The target is the CYTH domain-containing protein from Verrucomicrobiales, possibly a single domain of a longer chain. The binder is a nanobody of 121 residues. Numbering runs sequentially along each chain shown, so it does not follow antibody conventions.

Target: MPSSLPPLQLRFFCEEPFKGFARIEGIATIEETGVTFEYAMTGSVGTTPKGSVRKHLSFDDIASIELRKHWLSASRFRFRAKSLKAIDSYPTTDPSVFEIEVAQESRTDKPAFAQALRAAFERHLASSSASIMS

Starting binder: QVQLQESGGGLVQPGGSLRLSCAASGRIVSINLMSWFRQAPGKEREFVAVAWRGDGATFYADSVQGRFTVSRDDAKNTVYLQMNSLKPEDTAVYYCAINARLLGGKSDLYWGQGTQVTVSS

Backbone model:
Amino acid sequence: MPSSLPPLQLRFFCEEPFKGFARIEGIATIEETGVTFEYAMTGSVGTTPKGSVRKHLSFDDIASIELRKHWLSASRFRFRAKSLKAIDSYPTTDPSVFEIEVAQESRTDKPAFAQALRAAFERHLASSSASIMS
Amino acid sequence: QVQLQESGGGLVQPGGSLRLSCAASGRIVSINLMSWFRQAPGKEREFVAVAWRGDGATFYADSVQGRFTVSRDDAKNTVYLQMNSLKPEDTAVYYCAINARLLGGKSDLYWGQGTQVTVSS
């Protein structure tokens, strides 16, 4: 397989943990091994680069990925972890699911990001299954 | 239900320090975040600091970064805010807020009643 193209990125936010009283904003980047999230709380964006947090969620730690669409609100990607420990430091409300909301700036990028994410995850699963085949 | 009890507020001179505490009680299954907000007279309630569950990150409002430290004691369901180098601009009612899931219930954001911090010369 040739090298991957530059990773696709999506701007996201998370406000559900705070019920809208505060939000996290960031960028999700698809990589060969998983998804990298770089984010900060609203109000600290653009003040110092060290105010942001970088987390990498390996595909090995993901049980499933779901895109949920809403007619009146942002679409959401839901990353269900195989274990609670895999995302215990993430900005979650459900301890087994990390959910990001698609930022308005990335709304037109969402279909391509979703397709690339599904392809990367499926490619990973195929690699894992190939090691089992006789 | 969840009950949140803040303590540690008071009057302090500029440059001084205070330590706030907030203890959560109730039939709590898990707490994914413990945080502090503040509200000065005539202003909207604003985010101050958060500590996420596990080895999770702490985040601070730009105005308090480097001066305030949030921490949590999960055995006591208690969150703390150490406030150093206090300024008159830090004068506000400080509220703890936690996102928690209760036995037989849903996750929600629960608020304390607040504790007054006044920084005045």
């Amino acid at each position: 397989m040739p090298s991957s193209l530059p990773p696709l990125q999506l701007r996201f936010f998370c406000e559900e943990p705070f019920k809208g009283f505060a939000r996290i904003e960031g960028i999700a980047t698809i990589e060969e091994t998983g998804v990298t999230f770089e984010y900060a709380m609203t109000g600290s964006v653009g003040t110092t680069p060290k105010g942001s947090v970088r987390k990498h969620l390996s595909f090995d730690d993901i049980a499933s990925i779901e895109l949920r669409k809403h007619w009146l609100s942002a679409s959401r990607f839901r990353f269900r972890a195989k274990s609670l420990k895999a995302i215990d430091s993430y900005p979650t409300t459900d301890p087994s699911v990390f959910e990001i909301e698609v930022a308005q700036e990335s709304r037109t990028d969402k279909p391509a990001f979703a397709q690339a994410l599904r392809a990367a995850f499926e490619r990973h699963l195929a690699s894992s299954s190939a090691s089992i085949m006789s | 239900q969840v009950q949140l009890q803040e303590s540690g507020g008071g009057l302090v001179q500029p440059g001084g320090s205070l330590r706030l505490s907030c203890a959560a009680s109730g039939r709590i299954v898990s707490i994914n975040l413990m945080s502090w907000f503040r509200q000065a007279p005539g202003k909207e309630r604003e985010f101050v600091a958060v500590a996420w569950r596990g080895d999770g990150a702490t985040f601070y409002a730009d105005s308090v970064q480097g001066r305030f430290t949030v921490s949590r004691d999960d055995a006591k369901n208690t969150v703390y805010l150490q406030m150093n180098s206090l300024k008159p601009e830090d004068t506000a009612v400080y509220y703890c807020a936690i996102n928690a899931r209760l036995l037989g219930g849903k996750s929600d954001l629960y608020w304390g009643q607040g504790t007054q911090v006044t920084v005045s010369s």

The site on the target poses a mixed chemical problem. Part of it is greasy: P17, F18, F21 and A22 lie near a strand surface formed by Y39, A40, M41 and V53. Beside this patch run loops rich in polar groups and exposed backbone, including D88, S89, Y90, T92 and T93, with prolines P91 and P95 among them. Lysines such as K19 and K50 add positive charge. A binder must bury nonpolar surface while still giving the loops' polar groups hydrogen-bonding partners.

The starting nanobody addressed both needs. Its L33, F37, W52, F59 and L109 covered nonpolar surface, while N32 and N99 hydrogen-bonded to the target's backbone at T92 and P17. Both the structures and the verdicts below were computed, not measured: each complex was modelled, and binding was judged from the predicted interface.

## Mutant 1: N32F + L33I + L109Y

N32F and L33I in CDR1, combined with L109Y in CDR3, were strongly disfavored by the calculation, so the starting binder remained the working design. Before the change, N32 hydrogen-bonded to the backbone of target T92, L33 packed against P17 and F18, and L109 covered F18 and K19. The mutant's predicted placement was too uncertain for its new contacts to be read. Phenylalanine cannot replace asparagine's side-chain hydrogen bond, which may have contributed, but the three mutations cannot be separated.

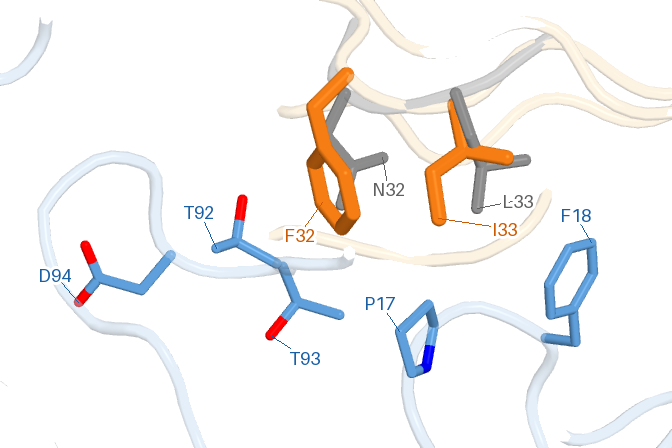
N32F and L33I, with the old side chains gray, the new ones orange and target residues blue, including P17, F18 and T92; the mutant is laid onto the earlier pose. Here and below, any dashes link polar atoms that lie close in one sampled model; the text follows the consensus of the predictions, so the two can differ.

## Mutant 2: S35M + W52H + F59M

S35M in CDR1 with W52H and F59M in CDR2 was favored by the calculation, and all three mutations were carried forward. M35 packed on target F18, which S35 had scarcely reached. W52 had covered P17, F18, I24 and P91; H52 instead hydrogen-bonded to Y39 and packed on V53 and K55. M59 kept the contacts of F59 with Y39, A40, M41 and V53.

The binder also shifted, and N32 now hydrogen-bonded to the backbone of Y90 rather than T92. L33 lost P17 and F37 lost F18. Added nonpolar contact from M35 plausibly helped, but the gain belongs to the set.

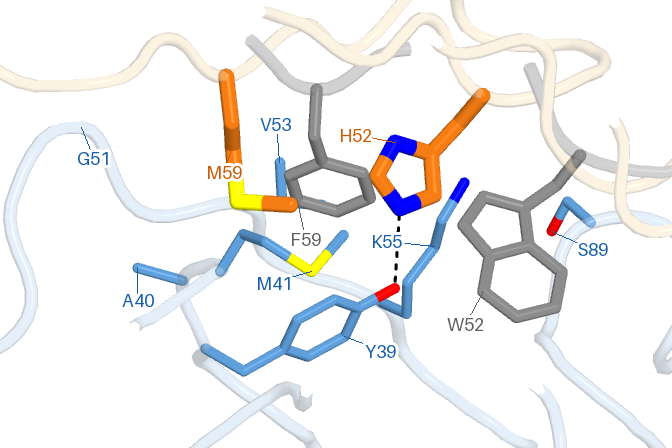
F59M and W52H beside target residues Y39, A40, M41, V53 and K55.

## Mutant 3: G105P

G105P, in CDR3, was strongly disfavored by the calculation, and the working design stood. G105 had only grazed target P95, and P105 made similarly slight contact with T93, D94 and P95. The contacts therefore do not explain the size of the penalty. Proline is much more rigid than glycine, so a strained loop is one possible cause.

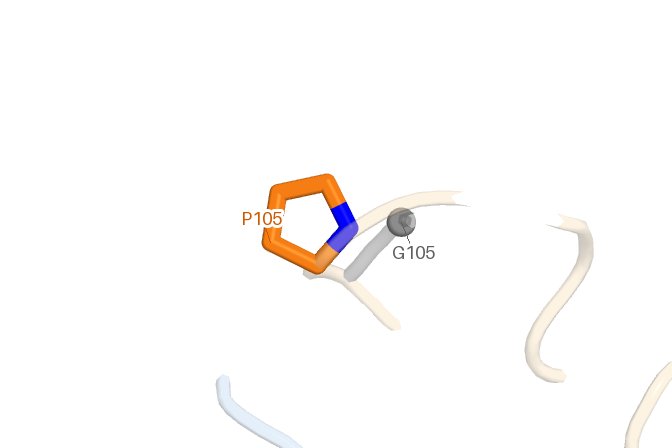
G105P in CDR3, with no target residue close enough to be drawn.

## Mutant 4: N32G

The calculation strongly disfavored N32G in CDR1, and N32 was retained. In the working design, N32 packed on target D88, S89 and Y90, and hydrogen-bonded to both the backbone of Y90 and the side chain of T92. G32 kept only faint contact with D88 and S89. The likely reason is simple: glycine has no side chain with which to make those hydrogen bonds.

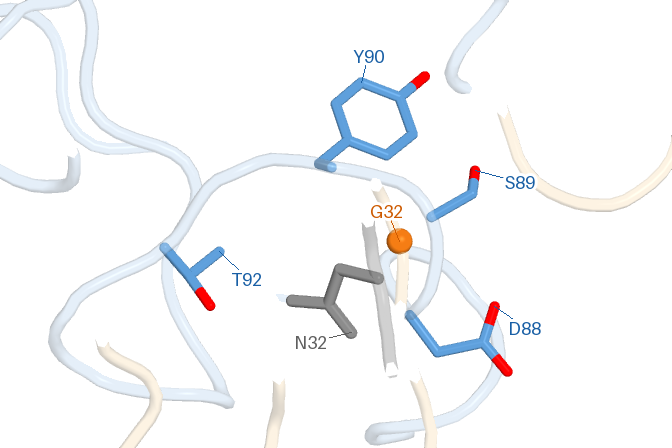
N32G beside target residues D88, S89, Y90 and T92.

## Mutant 5: D108K

D108K, in CDR3, was strongly disfavored by the calculation and was not carried forward. D108 had formed a salt bridge with target K19, whereas K108 held no lasting contact with the target. Neighboring S107 also lost its packing on T92. The mutation replaced an attraction between opposite charges with a lysine near another lysine, and that repulsion probably contributed.

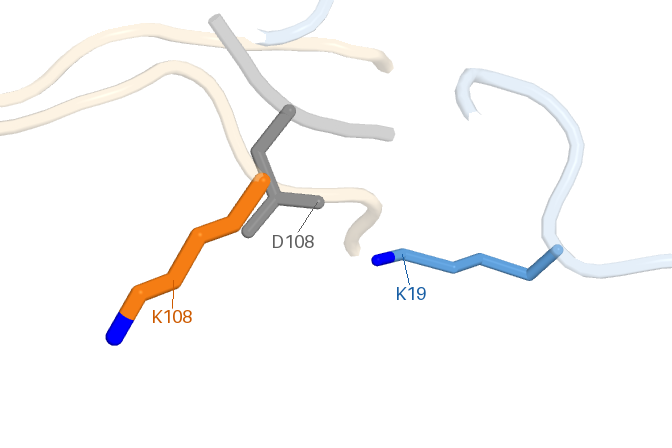
D108K beside target residue K19.

## Mutant 6: N99Y

N99Y, also in CDR3, was strongly disfavored by the calculation, leaving the working design unchanged. The side chain of N99 had hydrogen-bonded to the backbone of target T92. With tyrosine there, the model no longer settled on a reliable placement, so no replacement contact can be claimed. Tyrosine is polar at its tip but far bulkier than asparagine, and its size may have been the difficulty.

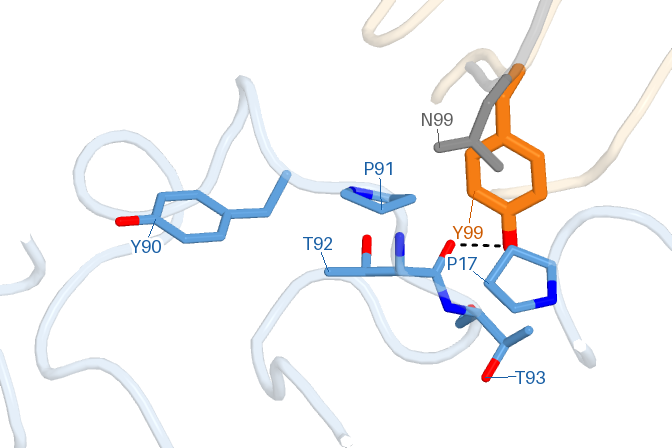
N99Y beside target residues P17, Y90, P91, T92 and T93.

## Mutant 7: N32S

N32S, in CDR1, was judged neutral by the calculation: it was about level with the working design, which kept N32. S32 still packed on target S89 and Y90 and still hydrogen-bonded to the backbone of Y90, but it lost D88 and the side-chain hydrogen bond to T92. Elsewhere, D62 packed on K50 and R101 hydrogen-bonded to the backbone of D88, while a backbone pairing between S107 and T93 disappeared. Serine is small but polar, which probably explains why it held on where glycine had not.

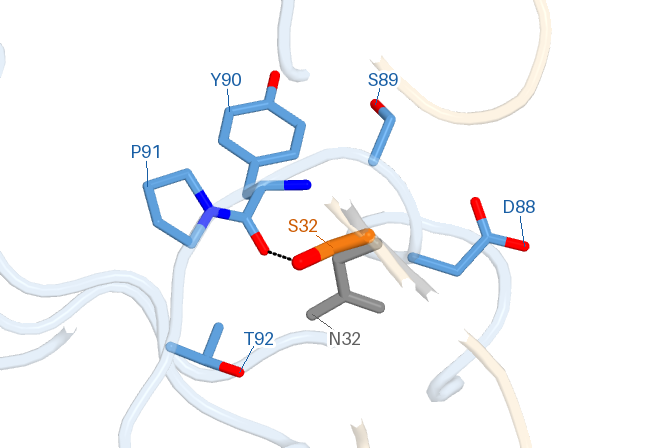
N32S beside target residues D88, S89, Y90, P91 and T92.

## Mutant 8: D55P

D55P, in CDR2, was favored by the calculation and joined the working design. This came despite a visible cost: binder D55 had formed a salt bridge with target K55, while P55 only brushed D88.

The binder's placement shifted as well. L33 regained P17, F47 packed on A22, and H52 reached S89, while N32 gave up D88, S89 and the backbone of Y90. The added nonpolar contacts may have outweighed the lost charge pair, although the contacts alone do not prove it.

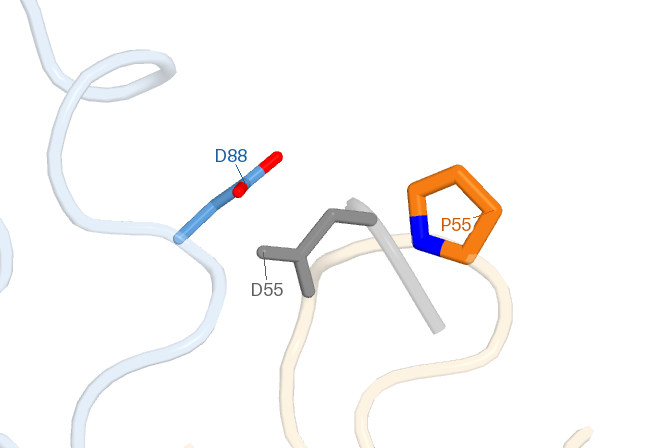
D55P near target residue D88, with the old binder laid onto the new pose.

## Mutant 9: R53V

R53V, in CDR2, was strongly disfavored by the calculation, and R53 stayed. This arginine's side chain had hydrogen-bonded to the backbone of target L84 and P95. The residue also packed on D88 and paired with it backbone to backbone. The valine mutant had no dependable predicted placement. Valine's nonpolar side chain cannot form the arginine's hydrogen bonds, which is a reasonable explanation for the loss.

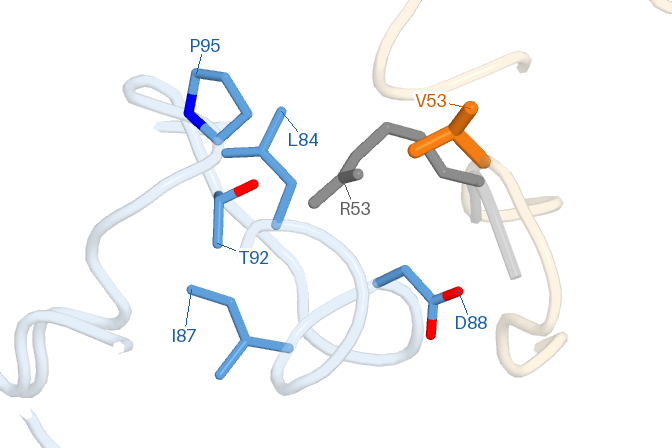
R53V beside target residues L84, D88 and P95, with the mutant laid onto the earlier pose.

## Mutant 10: G54T

G54T, next along CDR2, was strongly disfavored by the calculation and was dropped. G54 had met the target through its backbone, hydrogen-bonding to the backbone of D88. The predicted placement of the threonine mutant was not trustworthy enough to show what became of that link. Threonine adds bulk where glycine has none, so crowding is a plausible cause.

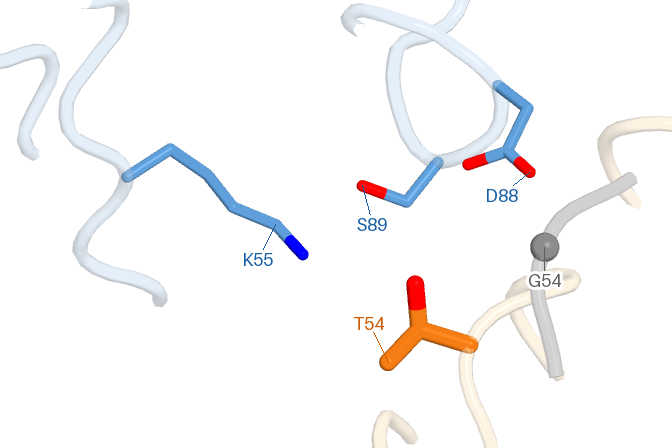
G54T beside target residues K55, D88 and S89.

## Mutant 11: L33M + N99K + L109Y

L33M in CDR1, with N99K and L109Y in CDR3, was strongly disfavored by the calculation, and none of the three was kept. In the working design, L33 packed on target P17, F18 and P91, N99 hydrogen-bonded to the backbone of P17, and L109 covered K19 and F21. The mutant yielded no pose firm enough to compare. N99K would bring positive charge toward a region containing K19, a possible handicap, but the blame cannot be divided.

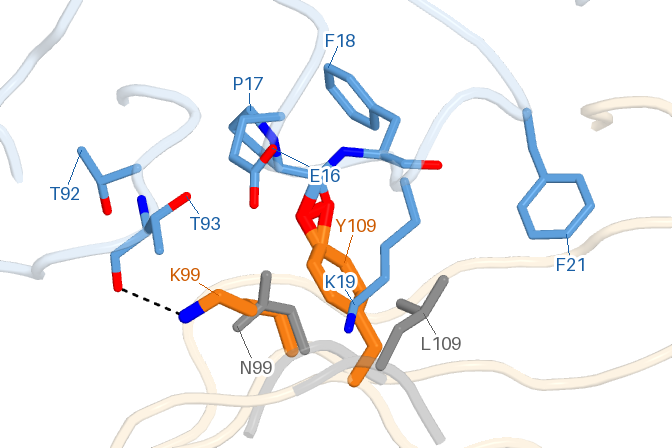
L109Y and N99K beside target residues P17, F18, K19, F21, T92 and T93.

## Mutant 12: L109A

L109A, in CDR3, was disfavored by the calculation, though less severely than many of the earlier mutants, and L109 remained. A109 still packed on target K19 but lost F21. R45 took up contact with F21, and N99 hydrogen-bonded to the backbone of T92. Against those gains, F37 lost A22, R53 lost its hydrogen bond to the backbone of P95, and M59 lost V53. Alanine's smaller nonpolar surface probably accounts for part of the decline.

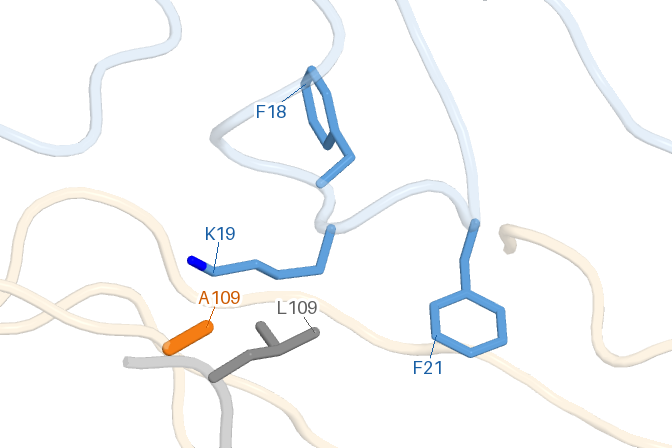
L109A beside target residues F18, K19 and F21.

## Mutant 13: N32T

N32T, in CDR1, was favored by the calculation, and T32 entered the working design. After the earlier shift in pose, N32 had been hydrogen-bonding to both the backbone and side chain of target T92. T32 kept the backbone hydrogen bond and the packing on T92, gave up the side-chain bond, and added packing on P95. N99 also gained a hydrogen bond to T93. Threonine combines a hydroxyl with a methyl group, which plausibly suits a spot offering both polar backbone and a proline.

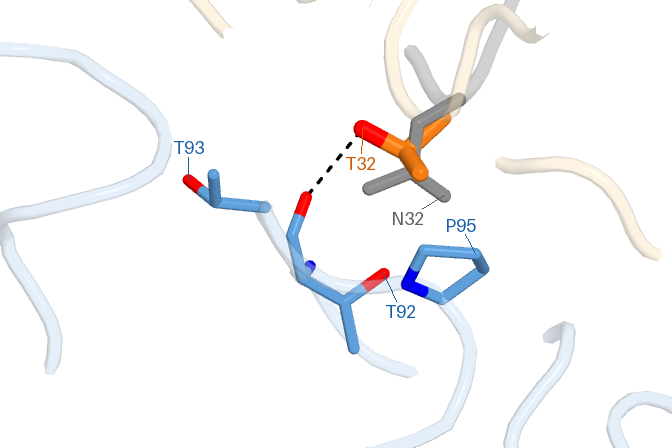
N32T beside target residues T92, T93 and P95.

## Mutant 14: G54A + M59F + N99R

G54A and M59F in CDR2, together with N99R in CDR3, were strongly disfavored by the calculation, so the working design was unchanged. A54 lost the backbone pairing of G54 with target D88. F59 kept A40 and M41 but lost Y39 and V53. R99 still packed on P17 but lost the hydrogen bonds N99 had made to the backbone of P17 and to T93. The pose shifted, and F37 lost A22. The lost polar contacts fit the poor result, though no single mutation can be held responsible.

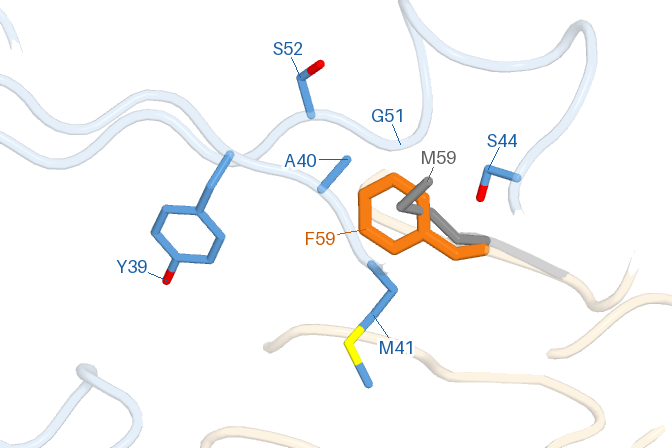
M59F beside target residues Y39, A40 and M41, with the old binder laid onto the new pose.

## Mutant 15: T32L + R53K + M59I

T32L in CDR1, with R53K and M59I in CDR2, was strongly disfavored by the calculation and was set aside. T32 had hydrogen-bonded to the backbone of target T92, R53 had bonded to the backbone of L84 and P95, and M59 had covered Y39, A40, M41 and V53. No believable placement emerged for the mutant. Leucine cannot supply threonine's hydrogen bond, a likely weakness, but the three effects remain entangled.

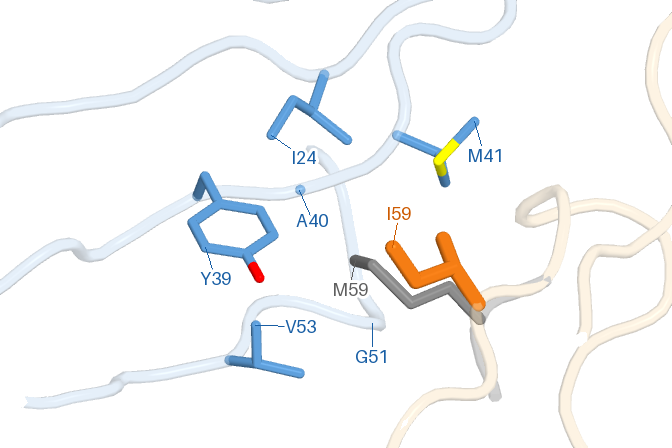
M59I beside target residues Y39, A40, M41 and V53, with the mutant laid onto the earlier pose.

## Mutant 16: G54L

G54L, in CDR2, was strongly disfavored by the calculation, and the glycine was kept. G54's contribution was again its backbone hydrogen bond to the backbone of target D88. With leucine, the predicted pose was too doubtful to interpret. Leucine's large side chain may simply not fit so close to the target.

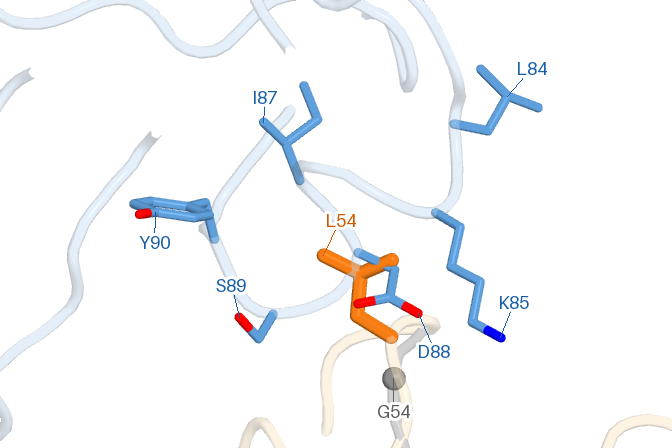
G54L beside target residues L84, D88, S89 and Y90, with the mutant laid onto the earlier pose.

## Mutant 17: G54I

G54I, at the same CDR2 position, was also strongly disfavored by the calculation, and the working design kept G54. The backbone link to target D88 was the contact at stake, and the isoleucine mutant gave no secure pose in which to look for it. As with threonine and leucine, added bulk is the simplest inference.

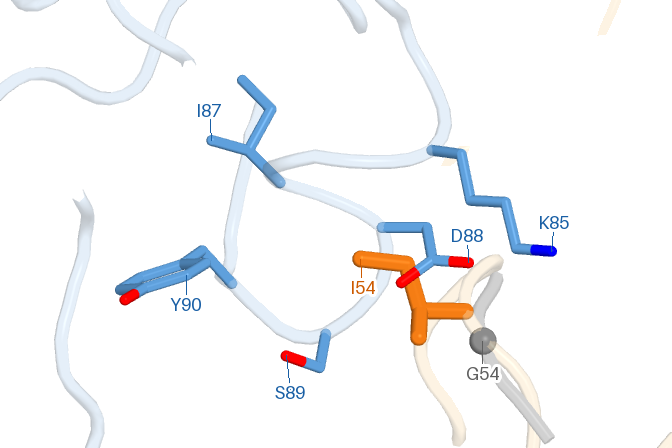
G54I beside target residues I87, D88, S89 and Y90, with the mutant laid onto the earlier pose.

## The final design

The best design overall was the one reached with N32T. It carries five mutations relative to the start, N32T + S35M + W52H + D55P + F59M, and was strongly favored over the starting binder by the calculation.

Final binder: QVQLQESGGGLVQPGGSLRLSCAASGRIVSITLMMWFRQAPGKEREFVAVAHRGPGATMYADSVQGRFTVSRDDAKNTVYLQMNSLKPEDTAVYYCAINARLLGGKSDLYWGQGTQVTVSS

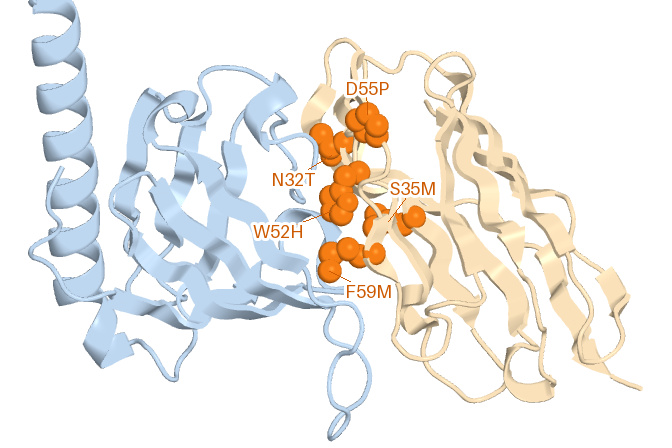
The whole final complex, with the target pale blue, the binder pale orange and the side chains that differ from the start shown as orange spheres.

## What this target wants from a binder

The predictions favor a nonpolar core bordered by precise polar contacts. In the final model, L33, M35, F37, F47, L109 and W111 of the binder cover the target's P17, F18, F21 and A22 region. Leucine at 109 was preferred to alanine, which points to a need for nonpolar bulk. Tyrosine there, and isoleucine or methionine at 33, appeared only in disfavored combinations, so their individual effects are unknown. F37, F47 and W111 were never varied.

Position 59 faces Y39, A40, M41 and V53. Methionine served well there, but it arrived with other mutations, and the returns to phenylalanine or to isoleucine were also tested only in company. H52 likewise cannot be credited separately.

Position 32 calls for a small side chain able to hydrogen-bond. Threonine was favored over asparagine, serine was about equal to asparagine, and glycine was strongly disfavored. Phenylalanine and leucine failed only within combinations, but they fit the same pattern.

At 53, arginine suits the exposed backbone of L84 and P95, and valine is best avoided; lysine was not tested alone. At 54, the predictions favor glycine beside D88: threonine, leucine and isoleucine were each strongly disfavored, and alanine fared no better in a combination. At 99, asparagine is the safest choice, since tyrosine was strongly disfavored alone and lysine and arginine were disfavored in groups.

Charge matters near K19, where an acid at 108 was much preferred to lysine. Yet a salt bridge is not always worth keeping, since replacing D55 with proline was favored. Finally, proline at 105 should be avoided, even though the contacts do not show why.